The site on the ribonuclease P protein component of Mycobacterium marinum poses a problem of charge and burial. It is crowded with arginines, yet these lie among small helix residues and hydrophobic strand residues, so a binder has to cover nonpolar surface while accommodating the positive charges around it. All structures and changes in binding described here come from prediction, with nothing measured.

Target sequence: MLSARNRMRRSTEFDATVRQGVRTVQPDVIVHVRRAKECAADSSPRVGLIIAKSVGTAVERHRVARRLRHVARPMLMNLHPCDRVVIRALPSSRHVSSAWLEQQLRSGLRRAFESAGADR

Starting binder, a 92-residue minibinder: NLVEEMLDFGEDMLEKVREDDDEEFKEEFEENYEDFVELAEELLEKIKKSKNEDDKEEIEEEIEKLEKFAEKLWDIVQKNYRKNGYFFFYVQ

In silico complex, binder last:
């Protein structure tokens, strides 16, 4: 479970991250990463999930959401306070293990930071 | 067990709903949640007593009914989030 300070909630923040962020495609998820040029001094990195109804039933979507939050949690220590991450679950994500999702998220984040040249 | 997972889903959603200040939203959700839990608990008892293929088919139909109810709970929360400019897992 992600703590409240690390959860993306506002629609405008999701939209900014998806439209302006670096997009990397993995087999079962799409990762968007945006590093704002400025953010509040007490900001923390934020992660948001997009899980459309095409992924499955409400319970299946909830299971995918739990898995993604679980695997994303340890990665927060590697993010900058101004980082905003949106993870879009593809329909196939309900069929794959948490370990596989973890590898895909790590790869997506790494590639996004390499593409942006914002490595720190 | 799928039905127990549905109950866990409902509890997680209820926790989020109870943090909200909108009393009409909370009342709408909680009324539907009570019906959802009642159906889920009745189905758990049927599963424990199930012995044959006819019981299995009836149970599968009731699981589908319960899944549709879970979608209703999800939609109630999603509607409220959109109204407040928040995002709840779904993008067009």
């Amino acid at each position: 479970m992600l703590s409240a300070r690390n959860r993306m909630r506002r629609s405008t923040e999701f939209d900014a991250t998806v439209r302006q962020g670096v997009r990397t495609v993995q087999p079962d998820v799409i990762v968007h990463v945006r590093r704002a040029k400025e953010c509040a001094a007490d900001s923390s990195p934020r992660v948001g999930l997009i899980i459309a109804k095409s992924v499955g039933t409400a319970v299946e979507r909830h299971r995918v959401a739990r898995r993604l939050r679980h695997v994303a949690r340890p990665m927060l220590m590697n993010l900058h306070p101004c980082d905003r991450v949106v993870i879009r679950a593809l329909p196939s994500s309900r069929h794959v293990s948490s370990a596989w999702l973890e590898q895909q998220l790590r790869s997506g984040l790494r590639r996004a930071f390499e593409s942006a040249g914002a490595d720190r | 067990n799928l039905v127990e997972e549905m109950l866990d889903f409902g509890e997680d959603m209820l926790e989020k709903v109870r943090e909200d200040d909108d009393e009409e939203f909370k009342e709408e959700f909680e009324e539907n949640y009570e019906d959802f839990v009642e159906l889920a608990e009745e189905l758990l008892e049927k599963i424990k007593k199930s012995k044959n293929e006819d019981d299995k088919e009836e149970i599968e139909e009731e699981i589908e009914k319960l899944e549709k109810f879970a979608e209703k709970l999800w939609d109630i929360v999603q509607k409220n989030y959109r109204k407040n400019g928040y995002f709840f897992f779904y993008v067009q």

The binder's first and third helices face a target helix around Ala58, Val59 and His62. Its C-terminal tail runs past the target's Arg9 and Arg10 and along the strand carrying Leu49 and Ile50. Every substitution is made in the binder, on the best design so far, called the template.

## Design 1: Glu5→Thr

With Glu5→Thr in the first helix, predicted binding deteriorates sharply. Glu5 packs against the target's Val59 and forms a salt bridge with its Arg63, whereas the variant has no reliable bound arrangement. Threonine is short, neutral and less suited to a helix, and any of these could matter. The starting design remains the template.

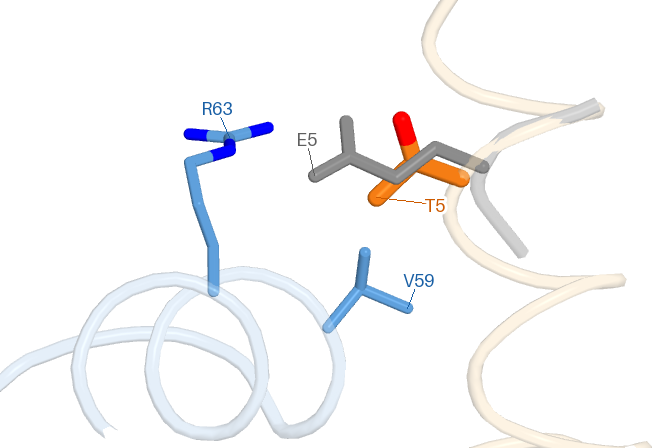
Glu5→Thr laid onto the template's pose, with the old side chain gray, the new one orange and the target's Val59 and Arg63 blue. Dashes in these pictures mark polar contacts in a single prediction; only those that persist from model to model count as bonds in the text.

## Design 2: Phe9→Leu and Trp74→Gln

Combining Phe9→Leu in the first helix with Trp74→Gln in the third gives a far weaker predicted interface than the template's, and neither is kept. Both original rings cover the target's Ala58 and His62, with Phe9 also reaching Val59 and Trp74 reaching Arg61. The variant cannot be placed with confidence. Lost aromatic surface is a plausible cause, though the two effects cannot be separated.

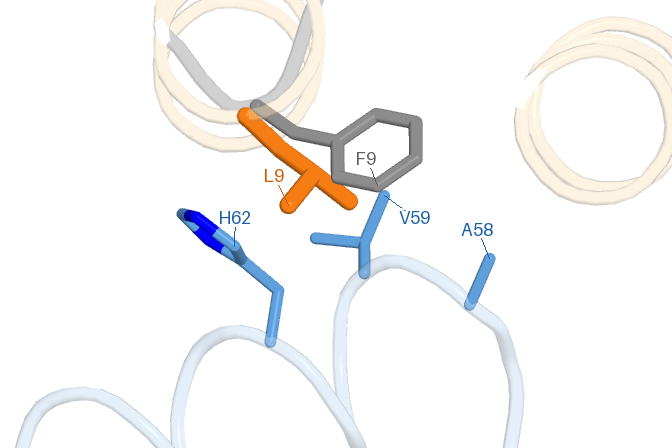
Phe9→Leu laid onto the template's pose beside the target's Ala58, Val59 and His62.

## Design 3: Trp74→Phe

Against the template, Trp74→Phe is predicted to bind much worse and is dropped. The smaller ring keeps the target's Ala58 but gives up Arg61 and His62, and the binder's Phe87 loses the target's Phe14. Aromatic character alone seems insufficient here, perhaps because it takes the breadth of an indole to span this patch.

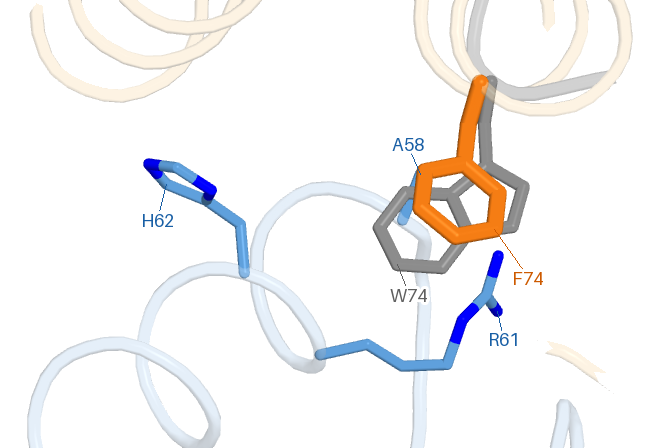
Trp74→Phe with the target's Ala58, Arg61 and His62.

## Design 4: Glu67→Thr

Under Glu67→Thr, in the third helix, interaction is expected to be strongly disfavoured, so the template stands. Glu67 only grazes the target's Thr57, yet the variant yields no dependable complex. So faint a contact does not explain the size of the loss.

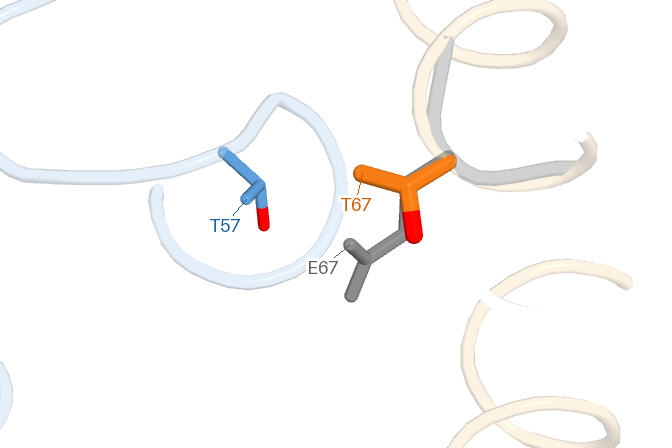
Glu67→Thr laid onto the template's pose near the target's Thr57.

## Design 5: Asp75→Pro

Asp75→Pro is a large predicted setback and is discarded. Asp75 forms a salt bridge with the target's Lys53, and the variant finds no convincing placement. Proline removes the charge and also lacks the backbone NH that a helix needs, so distortion of the third helix may count as much as the missing ion pair.

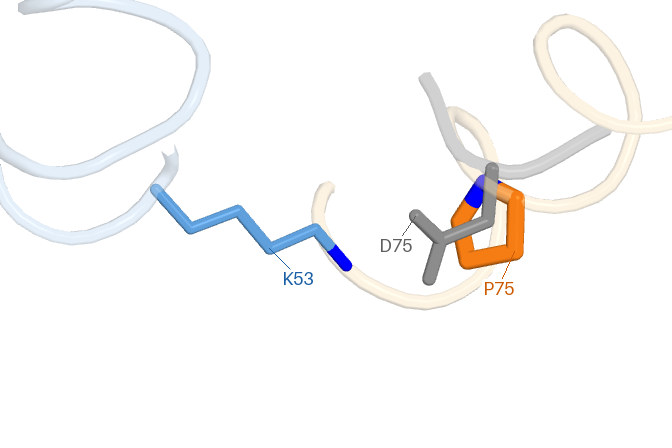
Asp75→Pro laid onto the template's pose beside the target's Lys53.

## Design 6: Tyr86→Glu

For Tyr86→Glu, in the tail, predicted binding improves. Tyrosine lies against the target's Arg9 and Arg10, while glutamate keeps the Arg10 packing and adds a salt bridge to it, probably a better match for this basic loop. The binder's Phe87 trades the target's Phe14 for Ser11, and its Phe89 gains His62 packing and a backbone hydrogen bond to Arg69. Although the binder's Trp74 loses the target's Arg61, this design becomes the template.

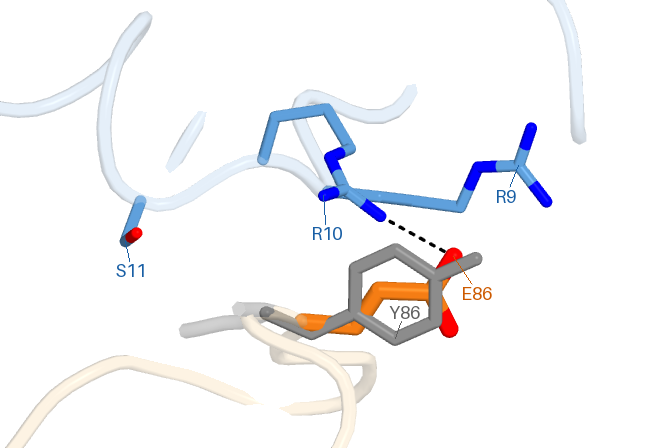
Tyr86→Glu with the target's Arg9, Arg10 and Ser11.

## Design 7: Phe87→Tyr

Phe87→Tyr gives a better predicted interface than the template and is carried forward. The residue keeps its backbone hydrogen bond with the target's Arg9 and its packing on Ser11, and now reaches Phe14 again. The hydroxyl shows no hydrogen bond of its own, so improved packing is the likelier reason. The gain comes despite the binder's Lys16 approaching the like-charged Arg7 of the target.

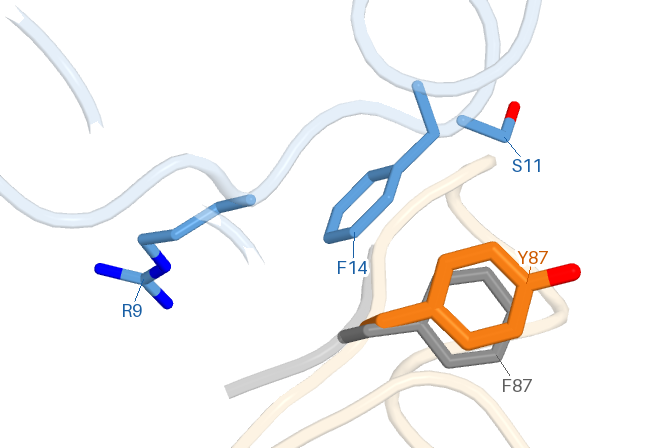
Phe87→Tyr with the target's Arg9, Ser11 and Phe14.

## Design 8: Glu71→Asp

Compared with the template, Glu71→Asp in the third helix is predicted to bind worse and is not retained. Glutamate hydrogen-bonds to the backbone of the target's Ala58, packs on that residue and forms a salt bridge with Arg61. Aspartate preserves only the hydrogen bond. With the charge unchanged, the missing methylene suggests a problem of reach.

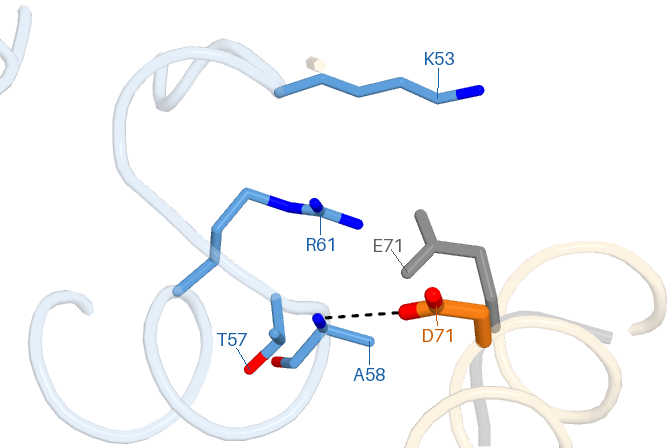
Glu71→Asp with the target's Lys53, Thr57, Ala58 and Arg61.

## Design 9: Glu30→Leu and Phe89→Tyr

With Glu30→Leu in the second helix and Phe89→Tyr in the tail, interaction is expected to be disfavoured, and both are dropped. Position 30 has no stable contact with the target in either form. Tyr89 still packs on the target's His62, but packs against Arg69 in place of the backbone hydrogen bond. That exchange could be the cost, as could losing a negative charge opposite a basic target.

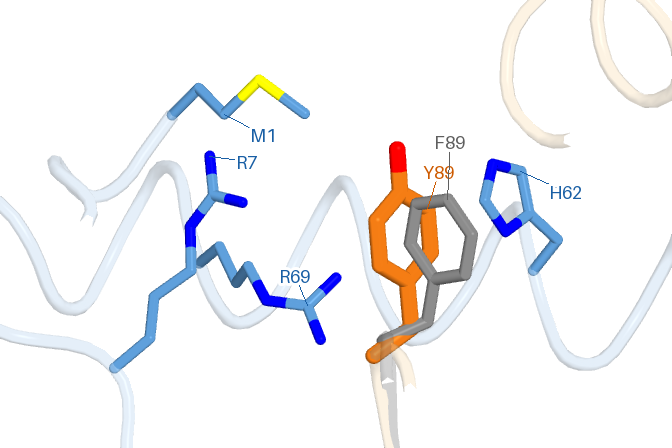
Phe89→Tyr with the target's Met1, Arg7, His62 and Arg69.

## Design 10: Gln78→Glu

Gln78→Glu, in the third helix, is a predicted setback that leaves the template in place. Glutamine has no lasting target contact, and glutamate just brushes the target's Lys53 as the binder shifts position. The binder's Trp74 gains the target's Ala58, Arg61 and His62, but in the tail Phe89 loses His62 and Arg69, and Tyr90 loses Leu49. Extra negative charge apparently does not help when the tail is dislodged with it.

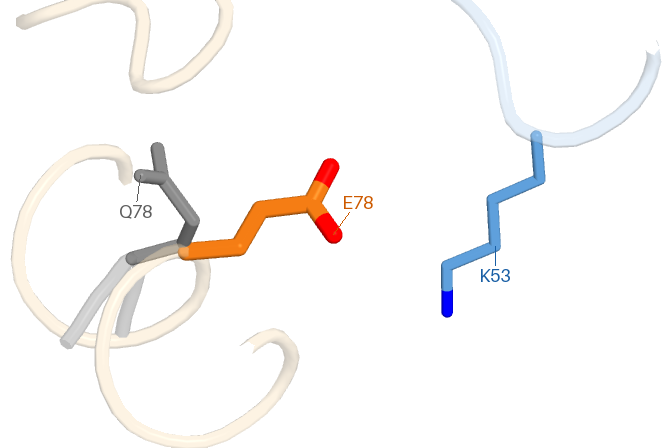
Gln78→Glu near the target's Lys53.

## Design 11: Glu67→Leu

For Glu67→Leu, predicted binding falls steeply, and the substitution is rejected. The glancing contact of Glu67 with the target's Thr57 gives way to a complex that cannot be modelled reliably. Leucine suits helices well, so poor helix formation cannot account for both this result and threonine's. The contacts leave the sensitivity unexplained.

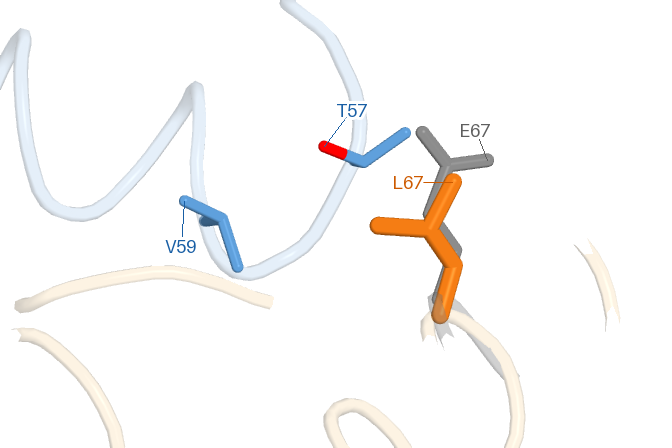
Glu67→Leu laid onto the template's pose near the target's Thr57 and Val59.

## Design 12: Glu86→Asp

The interface with Glu86→Asp is predicted to be far worse than the template's, so glutamate stays. In the current template Glu86 forms a salt bridge with the target's Arg9, against which aspartate merely packs. As at position 71, the shorter acid seems unable to bring its charge to the arginine.

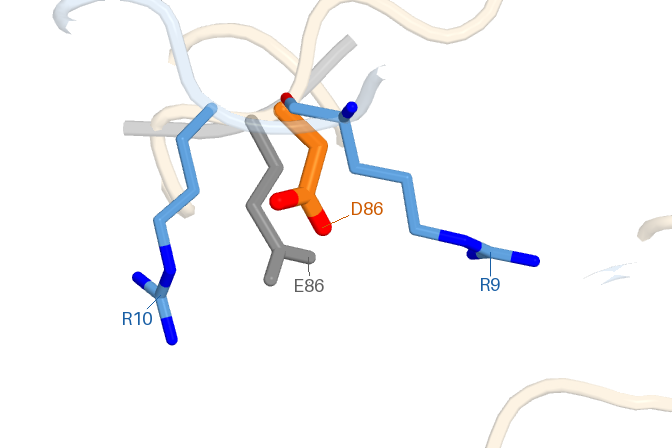
Glu86→Asp with the target's Arg9 and Arg10.

## Design 13: Glu5→Met and Tyr90→His

Relative to the template, Glu5→Met with Tyr90→His in the tail is predicted to bind far worse, and neither is adopted. Methionine packs on the target's Val59 and Arg63 but cannot form the salt bridge. Tyr90 by now packs on the target's Leu49, Ile51, Arg61 and Ala65 and hydrogen-bonds to Arg61. Histidine instead packs on Ile50 and pairs its backbone with Leu49 and Ile51, while the binder's Val91 loses Leu49 and Phe14. This looks like a slip in the tail's register, but either substitution could drive the loss.

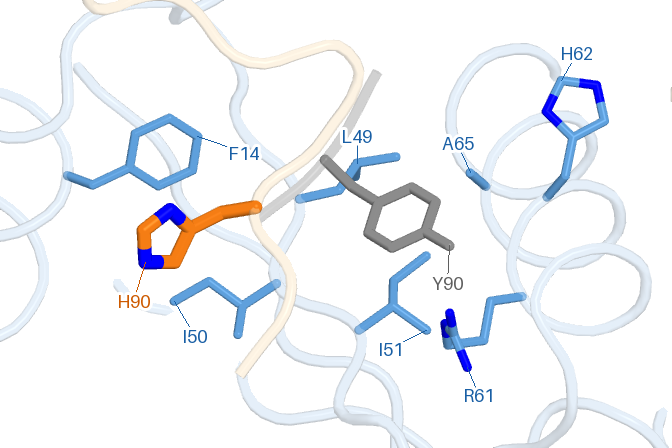
Tyr90→His with the target's Leu49, Ile50, Ile51, Arg61 and Ala65.

## Design 14: Asp12→Leu and Glu71→Arg

Under Asp12→Leu in the first helix and Glu71→Arg in the third, interaction is expected to be heavily disfavoured, and the pair is discarded. Asp12 packs on and hydrogen-bonds to the target's His62 and forms a salt bridge with Arg66, while Glu71 pairs with Arg61. No trustworthy complex emerges. Removing one acid and reversing the other probably spoils the charge match, in unknown shares.

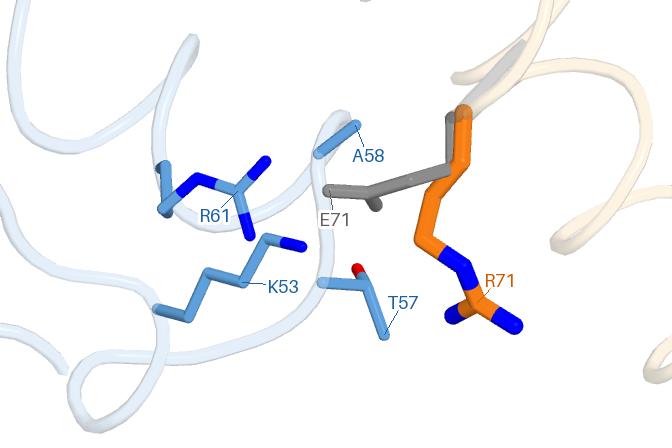
Glu71→Arg laid onto the template's pose near the target's Lys53, Thr57, Ala58 and Arg61.

## Design 15: Met6→Thr

Met6→Thr, in the first helix, is predicted to be about neutral, and the template keeps methionine. Both side chains pack on the target's Val59, suggesting that this contact does not need a long residue. The binder's Lys16 also moves away from the target's Arg7, with no evident benefit.

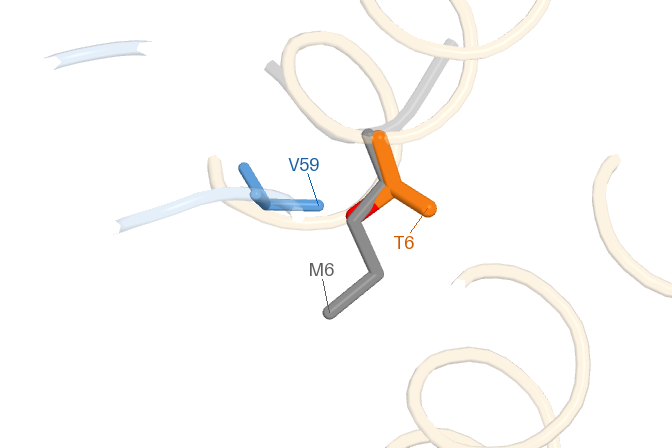
Met6→Thr with the target's Val59.

## Design 16: Phe36→Tyr and Glu67→Asn

With Phe36→Tyr in the second helix and Glu67→Asn in the third, predicted binding improves, and both enter the template. Phe36 has no persistent target contact, whereas tyrosine lightly touches the target's Val59. Asn67 packs on the target's Thr57, which glutamate only skimmed. The binder's Met13 gains the target's His62, while its Glu5 loses Val59. A closer fit may be responsible, but neither substitution can take the credit alone. Position 67 evidently need not be charged, at least alongside Tyr36.

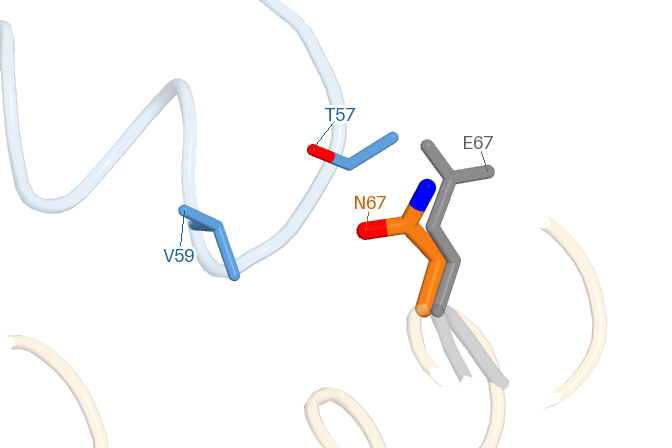
Glu67→Asn with the target's Thr57 and Val59.

## Design 17: Tyr36→Ser

Tyr36→Ser gives a much poorer predicted interface than the template and is dropped. The light touch on the target's Val59 disappears, as does the packing of the binder's Met13 on the target's His62. Since serine also has a hydroxyl, the ring probably matters, perhaps by supporting neighbouring binder side chains. This does not show whether tyrosine beats phenylalanine.

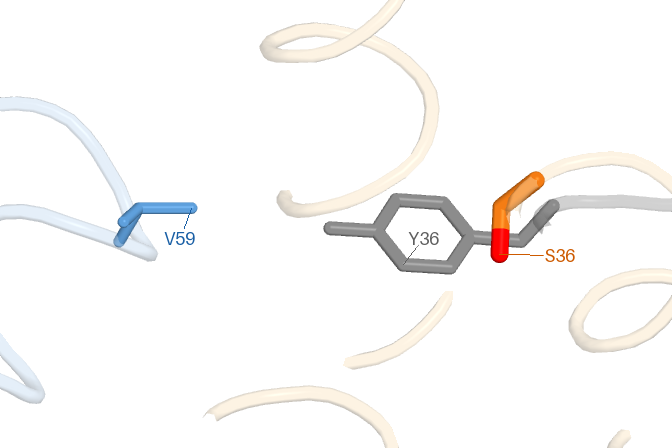
Tyr36→Ser near the target's Val59.

## Design 18: Glu5→Gln and Phe9→Thr

Against the template, Glu5→Gln with Phe9→Thr is predicted to bind far worse, so neither is kept. Glutamine lacks the charge for the salt bridge with the target's Arg63, and threonine is probably too small to cover Ala58, Val59 and His62 as phenylalanine does. The variant has no credible bound arrangement, and the loss cannot be apportioned.

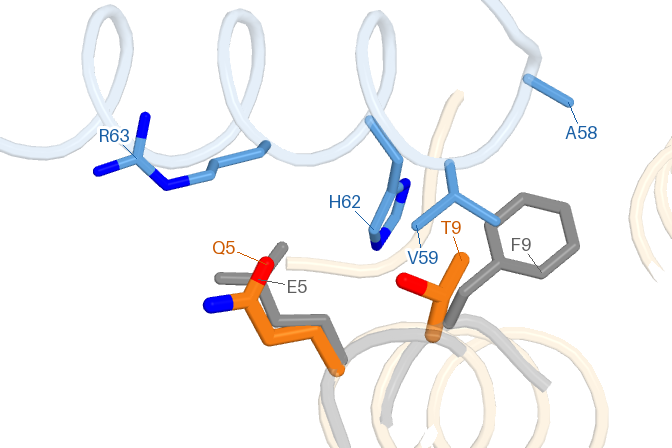
Phe9→Thr and Glu5→Gln laid onto the template's pose beside the target's Ala58, Val59, His62 and Arg63.

## Design 19: Glu71→Tyr and Phe88→Tyr

With Glu71→Tyr and, in the tail, Phe88→Tyr, interaction is expected to be strongly disfavoured, and the template holds. Glu71 engages the target's Ala58 and Arg61, while Phe88 only skims Arg7 and Arg9. The variant's placement is uncertain. A bulky neutral ring at position 71 is the likelier cause, given the loss with aspartate, though it is not isolated here.

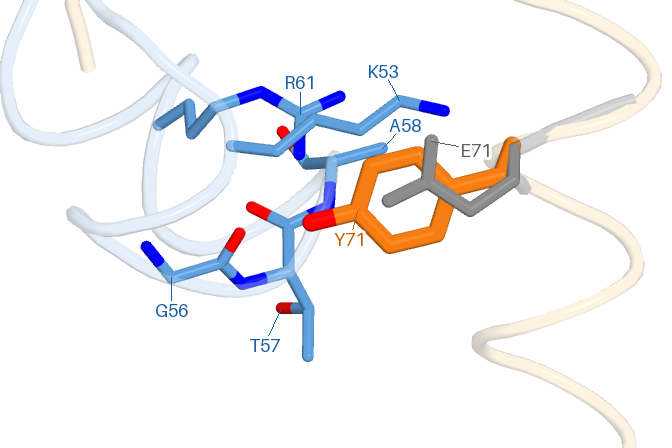
Glu71→Tyr laid onto the template's pose near the target's Lys53, Thr57, Ala58 and Arg61.

## What the predictions favour

The best overall is design 16, which carries Phe36→Tyr, Glu67→Asn, Tyr86→Glu and Phe87→Tyr. Its interface is modelled with confidence, and it is predicted to bind far better than the start.

Final binder: NLVEEMLDFGEDMLEKVREDDDEEFKEEFEENYEDYVELAEELLEKIKKSKNEDDKEEIEEEIEKLNKFAEKLWDIVQKNYRKNGEYFFYVQ

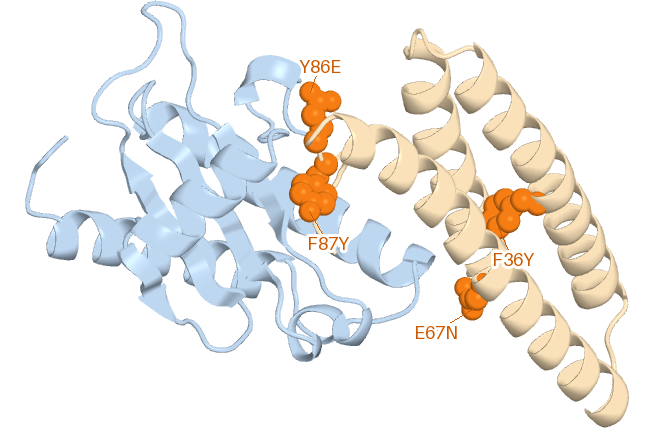
The whole final complex, with the target pale blue, the binder pale orange and the side chains that differ from the start as orange spheres.

The predictions favour acids placed to reach the target's arginines: binder Glu5 for Arg63, Asp12 for Arg66, Glu71 for Arg61, and Glu86 for Arg9 and Arg10. At positions 71 and 86, glutamate does better than aspartate. The case for Asp12 rests on its contacts and a paired substitution.

Against the target's helix, they favour the binder's Phe9 over Ala58, Val59 and His62, though it too is only changed in pairs. Trp74 is worth keeping despite having no steady contact in the final model. The binder's Tyr36 and Asn67 are favoured together, while position 6 accepts either methionine or threonine.

In the binder's tail, the favoured arrangement has aromatic Tyr87 on the target's Phe14, Phe89 on His62 and Tyr90 across Leu49, Ile51, Arg61 and Ala65, with Val91 pairing its backbone to the target's strand. The predictions argue against shortening the key acids, shrinking the rings at positions 36 and 74, placing threonine or leucine at 67, putting proline in the third helix, and adding charge at the expense of the tail's contacts.